Client: How does a nanobody grip a mostly helical surface where aromatic and aliphatic patches lie among charged side chains? The target is glutathione S-transferase TAU 25, from Malvaceae.

Target: MEVWNHKSPLLPSDPYQRSQALFWGDYLDKKMYSCGKRIWVGKEDQEEAKEELMQILKTMEGELGDKLYFGGDSIGYVDVALVPFTSWFYTYETCGNFSIEADCPKLIAWAKRCKESESVSKALPDPLEIYGYLLQLKKRLGLN

Starting nanobody: EVQLVESGGGLVQAGGSLRLSCVASGINLRLFAMAWYRQPPGNERDWVATIFGLRIRYADSVKGRFTVSRDNAKNTLYLQMNSLEPEDTATYYCWDAVLEIWGQGTLVTVSS

A model of the two together, with the target as the first chain:
Amino acid sequence: MEVWNHKSPLLPSDPYQRSQALFWGDYLDKKMYSCGKRIWVGKEDQEEAKEELMQILKTMEGELGDKLYFGGDSIGYVDVALVPFTSWFYTYETCGNFSIEADCPKLIAWAKRCKESESVSKALPDPLEIYGYLLQLKKRLGLN
Amino acid sequence: EVQLVESGGGLVQAGGSLRLSCVASGINLRLFAMAWYRQPPGNERDWVATIFGLRIRYADSVKGRFTVSRDNAKNTLYLQMNSLEPEDTATYYCWDAVLEIWGQGTLVTVSS
Repeated sequence: MEVWNHKSPLLPSDPYQRSQALFWGDYLDKKMYSCGKRIWVGKEDQEEAKEELMQILKTMEGELGDKLYFGGDSIGYVDVALVPFTSWFYTYETCGNFSIEADCPKLIAWAKRCKESESVSKALPDPLEIYGYLLQLKKRLGLN
Repeated sequence: EVQLVESGGGLVQAGGSLRLSCVASGINLRLFAMAWYRQPPGNERDWVATIFGLRIRYADSVKGRFTVSRDNAKNTLYLQMNSLEPEDTATYYCWDAVLEIWGQGTLVTVSS
């Protein structure tokens, strides 16, 4: 029984920075799940989904800029919203036959920095566990 | 096959509490984003809460009153609902992001 719970404030107190963090969290929530599924299922719309994913990730890499974290010097709201998707990157790359690191190297470096935190790494599944489970799931569901 | 089965709904007075369960089979819920939604009678389905990795998000209407948790050993997602009001009356569903499937729902009725 493991529940990761955020008790400290992750949102900035500055109203502009706070609204920007909320915007990016909502952006990720609305866009990431659907394109991810279309990539790992691997049907006719996979190439469109890969383009959508890369557009999202390049946008987020631009928002990261030169910062260590989206929260600045420490993990913040947007970091917590994006980092769980990084456990799926191996699955997306493998099922879609493309490289995220080639186009978004700062974002890959950011993901590694986040995972140096024990609280982050303990909360995220192993990417190979996800991939292996999805291969079994695709077989059970007849999705190839 | 993959199934999500909600339970724990029922009739409760305003101010009361209920704990809903969503038991998943055929999918390991620890690996995926899961959510709770609710559909009030005669209305559209409204988002309640999402759990993914480090993050649990709540709709403003339930924040502070509802708590999501999960038990990985039982492959079960929970919704603890406190300080219930008549406006919380709805069929509650769990949802998974991987297959985008819904459970059958469990009815919660809050009387005044």

Consultant: It has to cover the greasy patches while giving buried polar groups partners. Every structure and binding outcome here is computed, not measured. Numbering is sequential along each chain, with no antibody scheme. Changes are always in the binder, and the residues they contact are the target's.

Client: In CDR1, G26 makes a backbone hydrogen bond to target R140, and N28 makes one to Y133 while resting against it. Is G26T with N28F expected to keep, gain or lose binding?

Consultant: Likely to lose a great deal. Both new side chains lie against Y133, but both hydrogen bonds vanish and the binder shifts. Those bonds may anchor the loop.

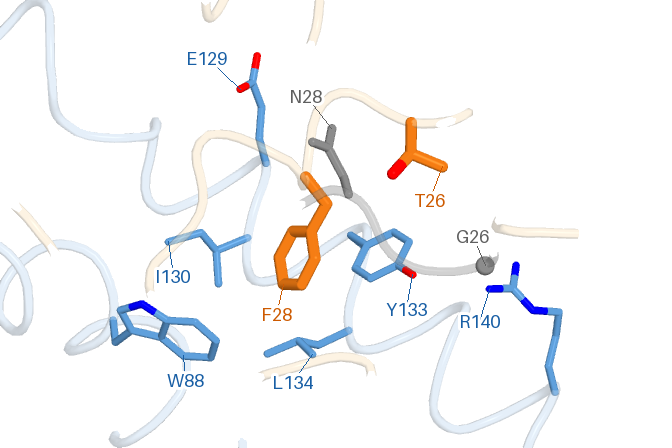
G26T and N28F near target Y133 and R140, with old side chains gray, new ones orange and target residues blue. Here and below, any dashes link polar atoms that lie close in one sampled model; a bond that most other predictions lack is treated as absent in the text.

Client: In CDR2, T50 grazes target Y33, and F52 sits against Y33, P84 and F85. What is predicted for T50M with F52L?

Consultant: Unchanged. M50 finds no lasting partner, and L52 touches D29 and Y33. Binder L54 picks up P84, perhaps compensating for the missing ring.

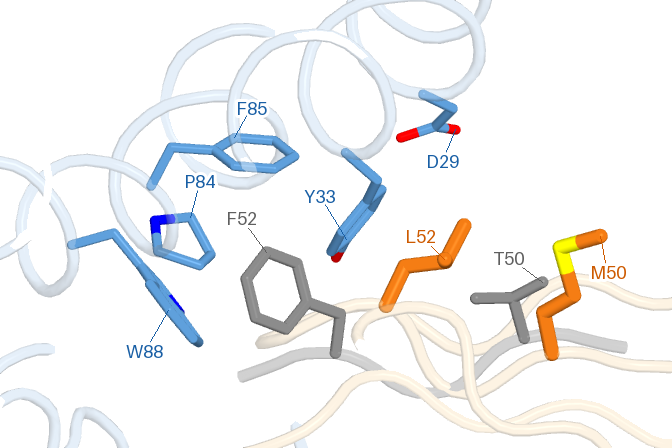
F52L and T50M near target D29, Y33, P84 and F85.

Client: CDR1's F32 lies against target W88 and Y133. Plainly, does F32H help or harm predicted binding?

Consultant: It helps, and this variant becomes the working design. Histidine gives up W88 but keeps a ring against Y133 and adds a hydrogen bond to it, which probably explains the gain.

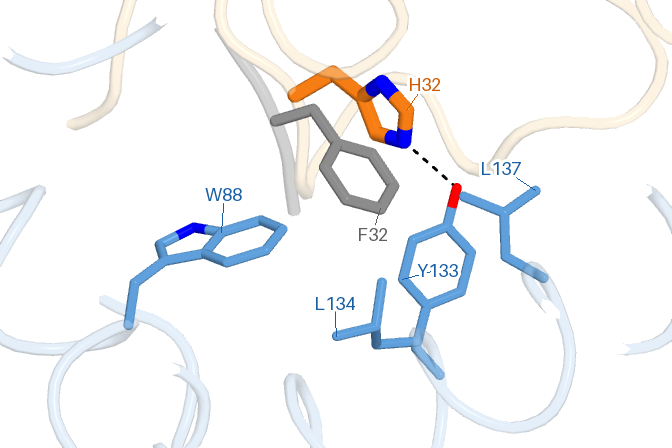
F32H beside target W88 and Y133.

Client: That H32 holds target Y133, while L31 touches P125 and Y133. True or false: L31M with H32Y weakens predicted binding?

Consultant: False; it stays about level, so the working design stands. The binder shifts, M31 has no stable contact, and Y32 moves to the patch around P84 and I130, bonding to P84's backbone. The new contacts seem only to replace the old.

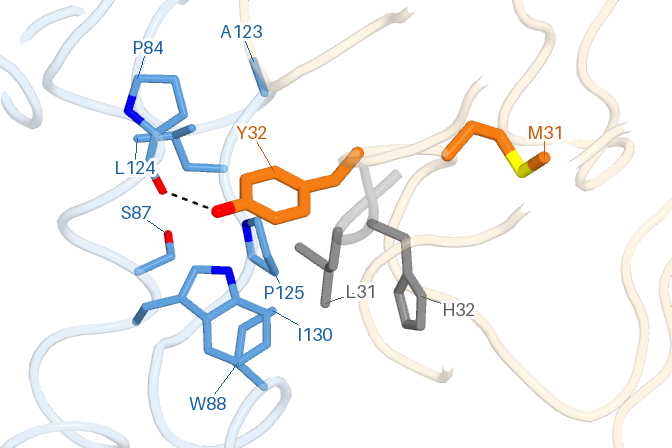
H32Y and L31M near target P84, P125 and I130, with the old binder laid onto the new pose.

Client: In CDR2, L54 nestles among target W4, V80, V120 and A123, and R57 forms salt bridges with D26 and D29. Which way does predicted binding move with L54M and R57K?

Consultant: It stays flat. M54 also reaches V83, P84 and L124, while K57 keeps only the D29 bridge. The effects may cancel, or both may be small.

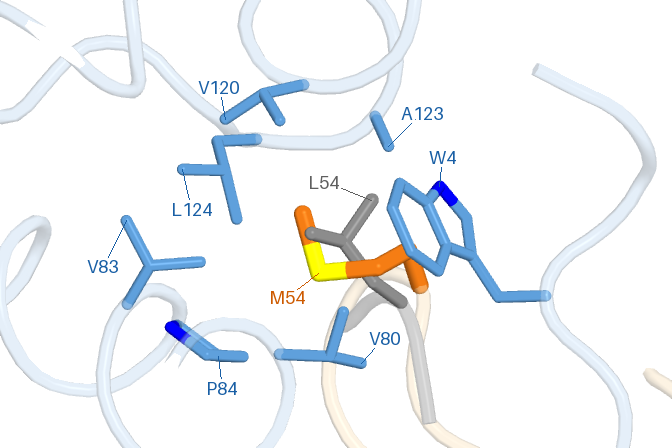
L54M among target W4, V80, V83 and L124.

Client: L31 and L54 sit as before. R55 bridges to target D29, hydrogen-bonds to Y77 and touches G25, V80 and A81. What is expected from L31F, L54I and R55Y together?

Consultant: A likely gain, and all three join the working design. F31 spreads over P125, E129, I130 and Y133, its backbone bonding to W88. I54 keeps W4 and V80. Y55 lies against Y77, V80 and A81 and hydrogen-bonds to D29 and G25's backbone. Rings plausibly suit these partly polar surfaces, though no single change can be credited.

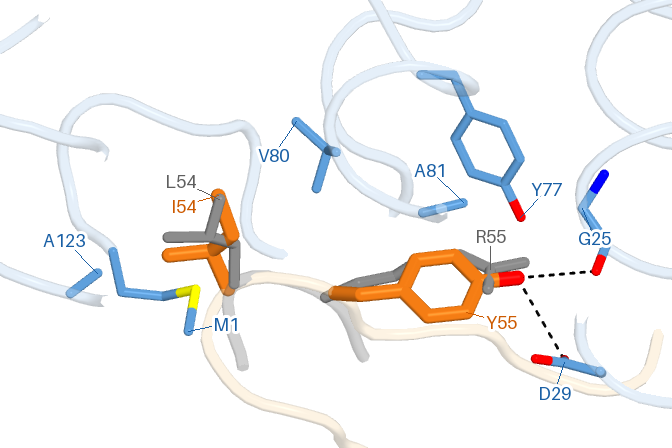
R55Y and L54I near target G25, D29, Y77 and V80.

Client: G26 still bonds to target R140, and R57 to D26 and D29. A verdict on the predicted effect of G26E with R57H?

Consultant: None, so neither is kept. E26 retains the backbone bond and leans on R140, so glycine appears unnecessary. H57 trades the salt bridges for a hydrogen bond to Y77, suggesting they are replaceable.

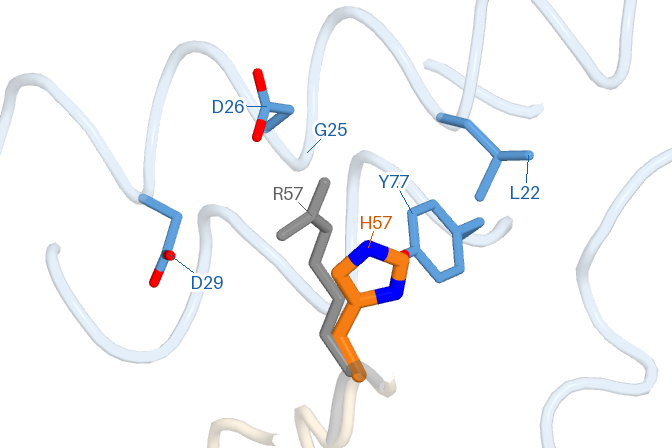
R57H near target D26, D29 and Y77.

Client: R30 pairs with target E129, F31 covers the patch from P125 to Y133, and F52 meets Y33, P84 and F85. Do R30S, F31L and F52H help or harm in the prediction?

Consultant: They harm. The binder shifts, S30 has no steady partner, and L31 keeps only Y133. H52 bonds to Y33 and retains P84 and F85, so CDR1's lost grip is a plausible, unproven cause.

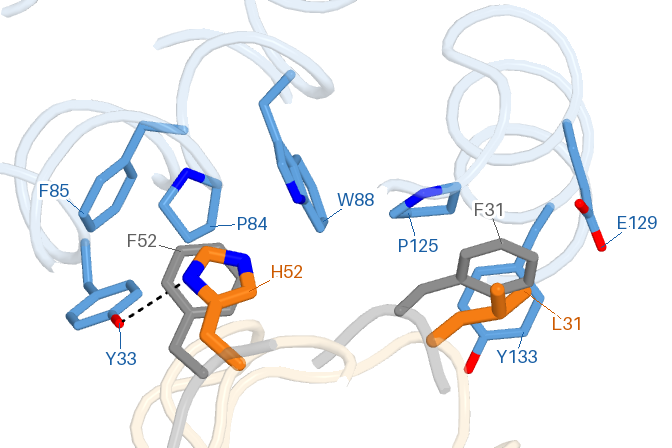
F31L and F52H near target Y33, P84, P125 and Y133.

Client: Besides those F31 and F52 contacts, Y55 bonds to target G25 and D29. True or false: F31G, F52E and Y55R together lower predicted binding?

Consultant: True, and by a lot. G31 merely brushes the target, and E52, though bonded to Y33, sits near the like charge of D29. R55 regains its D29 bridge, but the binder shifts and CDR1 loses bonds to R140 and Y133. Lost packing and repulsion probably both contribute.

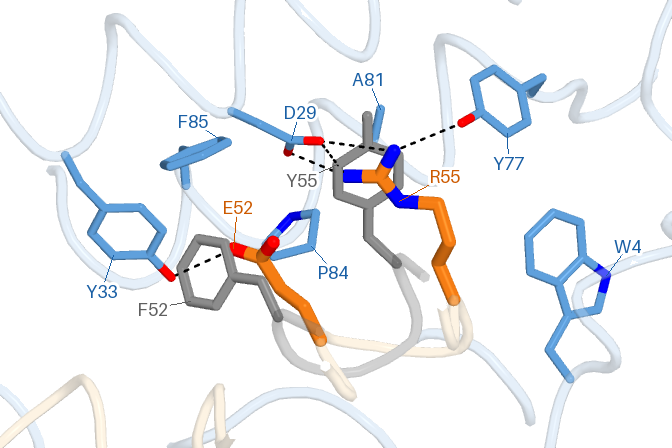
Y55R and F52E near target D29, Y33 and Y77.

Client: N28 rests on target Y133 and bonds to it through the backbone. Where does predicted binding go with N28T?

Consultant: Nowhere, and N28 stays. Threonine keeps both contacts, so the backbone bond may matter more than which small side chain is present.

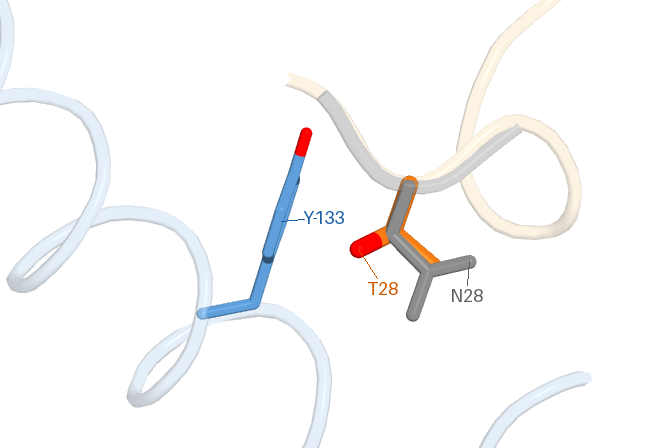
N28T beside target Y133.

Client: R57 pairs with target D26 and D29, and CDR3's A97 touches Y33. Should R57K with A97K keep, gain or lose binding?

Consultant: Likely to gain, and both enter the working design. K57 only skims L22 and Y77, while K97 takes up a D29 salt bridge and still lies against Y33. Supplying that charge from CDR3 may be the benefit, although A97K never appears alone.

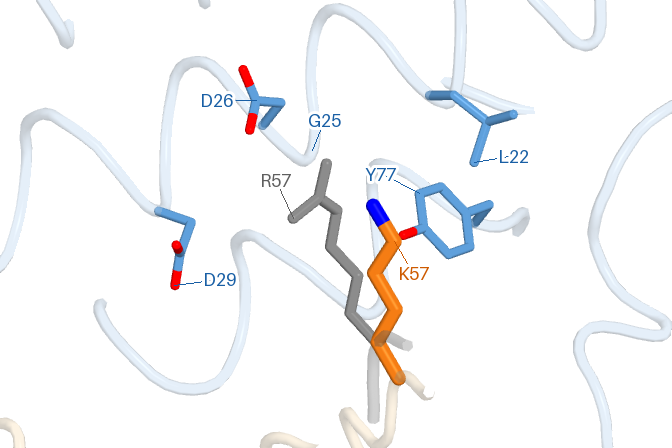
R57K near target L22, D26, D29 and Y77.

Client: I54 now touches target W4, V80 and V83. What is predicted for I54W?

Consultant: Decline. Tryptophan keeps those contacts and adds A123, but binder F31 loses its backbone bond to W88. The bulk may disturb how the nanobody sits.

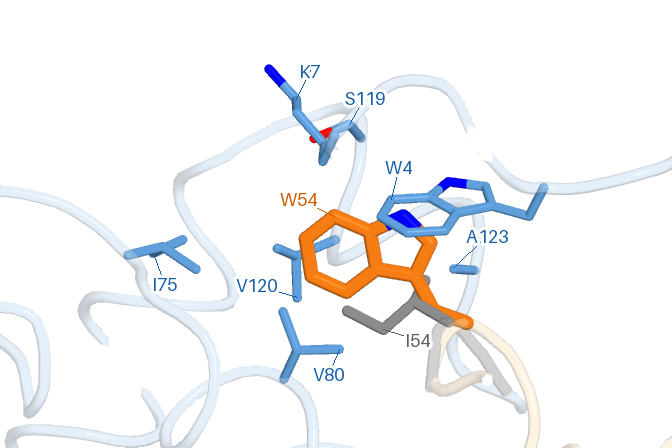
I54W among target W4, V80 and A123.

Client: H32 rests on and bonds to target Y133, A33 touches Y33, and I51 has no lasting contact. Are H32N, A33S and I51L predicted to help or harm?

Consultant: Harm. N32 keeps the hydrogen bond but loses the packing, S33 adds a bond to Y33, and L51 stays out of contact. Binder V98 also leaves W40. The missing histidine ring may matter, but the changes cannot be separated.

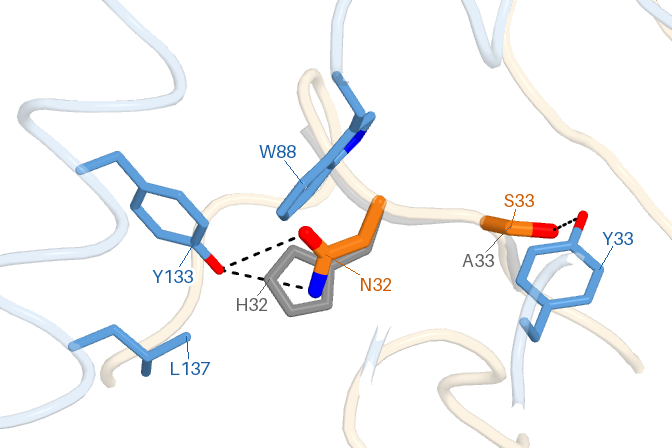
H32N and A33S near target Y33 and Y133.

Client: CDR2's Y58 has no steady target contact. True or false: Y58H weakens predicted binding?

Consultant: False; it is about the same, and Y58 stays. Histidine finds no partner either, presumably because this position lies outside the interface.

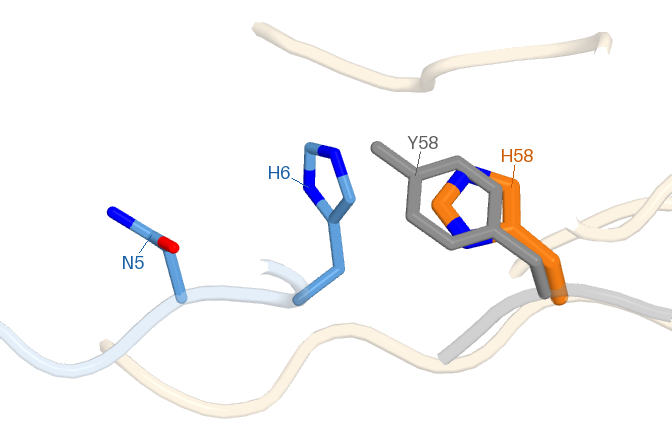
Y58H with target N5 and H6.

Client: CDR3's V98 sits against target W40 and W88. Which way does predicted binding move with V98T?

Consultant: It holds level, so V98 stays. Threonine keeps W88 and lets go of W40; its valine-like shape is probably enough.

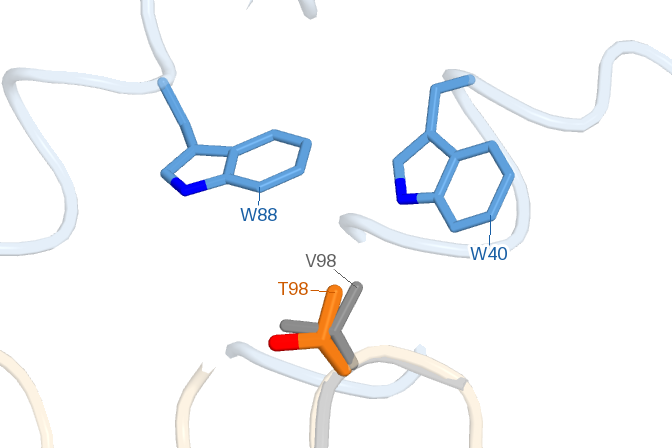
V98T beside target W40 and W88.

Client: Which design comes out best overall?

Consultant: The one carrying L31F, F32H, L54I, R55Y, R57K and A97K. It is predicted to bind far better than the start, with a confidently modelled interface.

Final nanobody: EVQLVESGGGLVQAGGSLRLSCVASGINLRFHAMAWYRQPPGNERDWVATIFGIYIKYADSVKGRFTVSRDNAKNTLYLQMNSLEPEDTATYYCWDKVLEIWGQGTLVTVSS

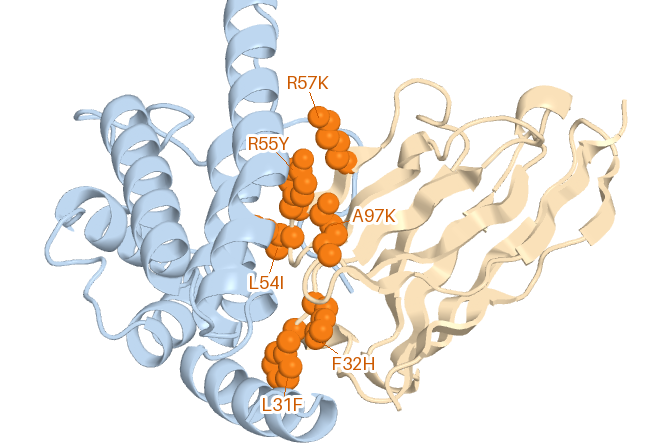
The whole final complex, with the target pale blue, the binder pale orange and side chains that differ from the start as orange spheres.

Client: So what does this target want from a binder?

Consultant: The predictions favor a CDR1 wrapped around target Y133: phenylalanine at 31, histidine at 32 for packing plus a hydrogen bond, and backbone bonds from 26 and 28 to R140 and Y133. Binder R30 pairs with target E129.

In CDR2 they favor an uncharged residue such as phenylalanine at 52 against Y33, a medium aliphatic at 54 beside W4 and V80, and tyrosine at 55 against Y77. In CDR3, lysine at 97 meets D29, a small branched residue at 98 meets W88, and L99 and E100 hold K37. Positions 57 and 58 look tolerant.

They argue against tryptophan at 54. With less certainty, since those changes come in groups, they also disfavor shrinking 31 or 32, placing an acid near target D29, and disrupting CDR1's backbone hydrogen bonds.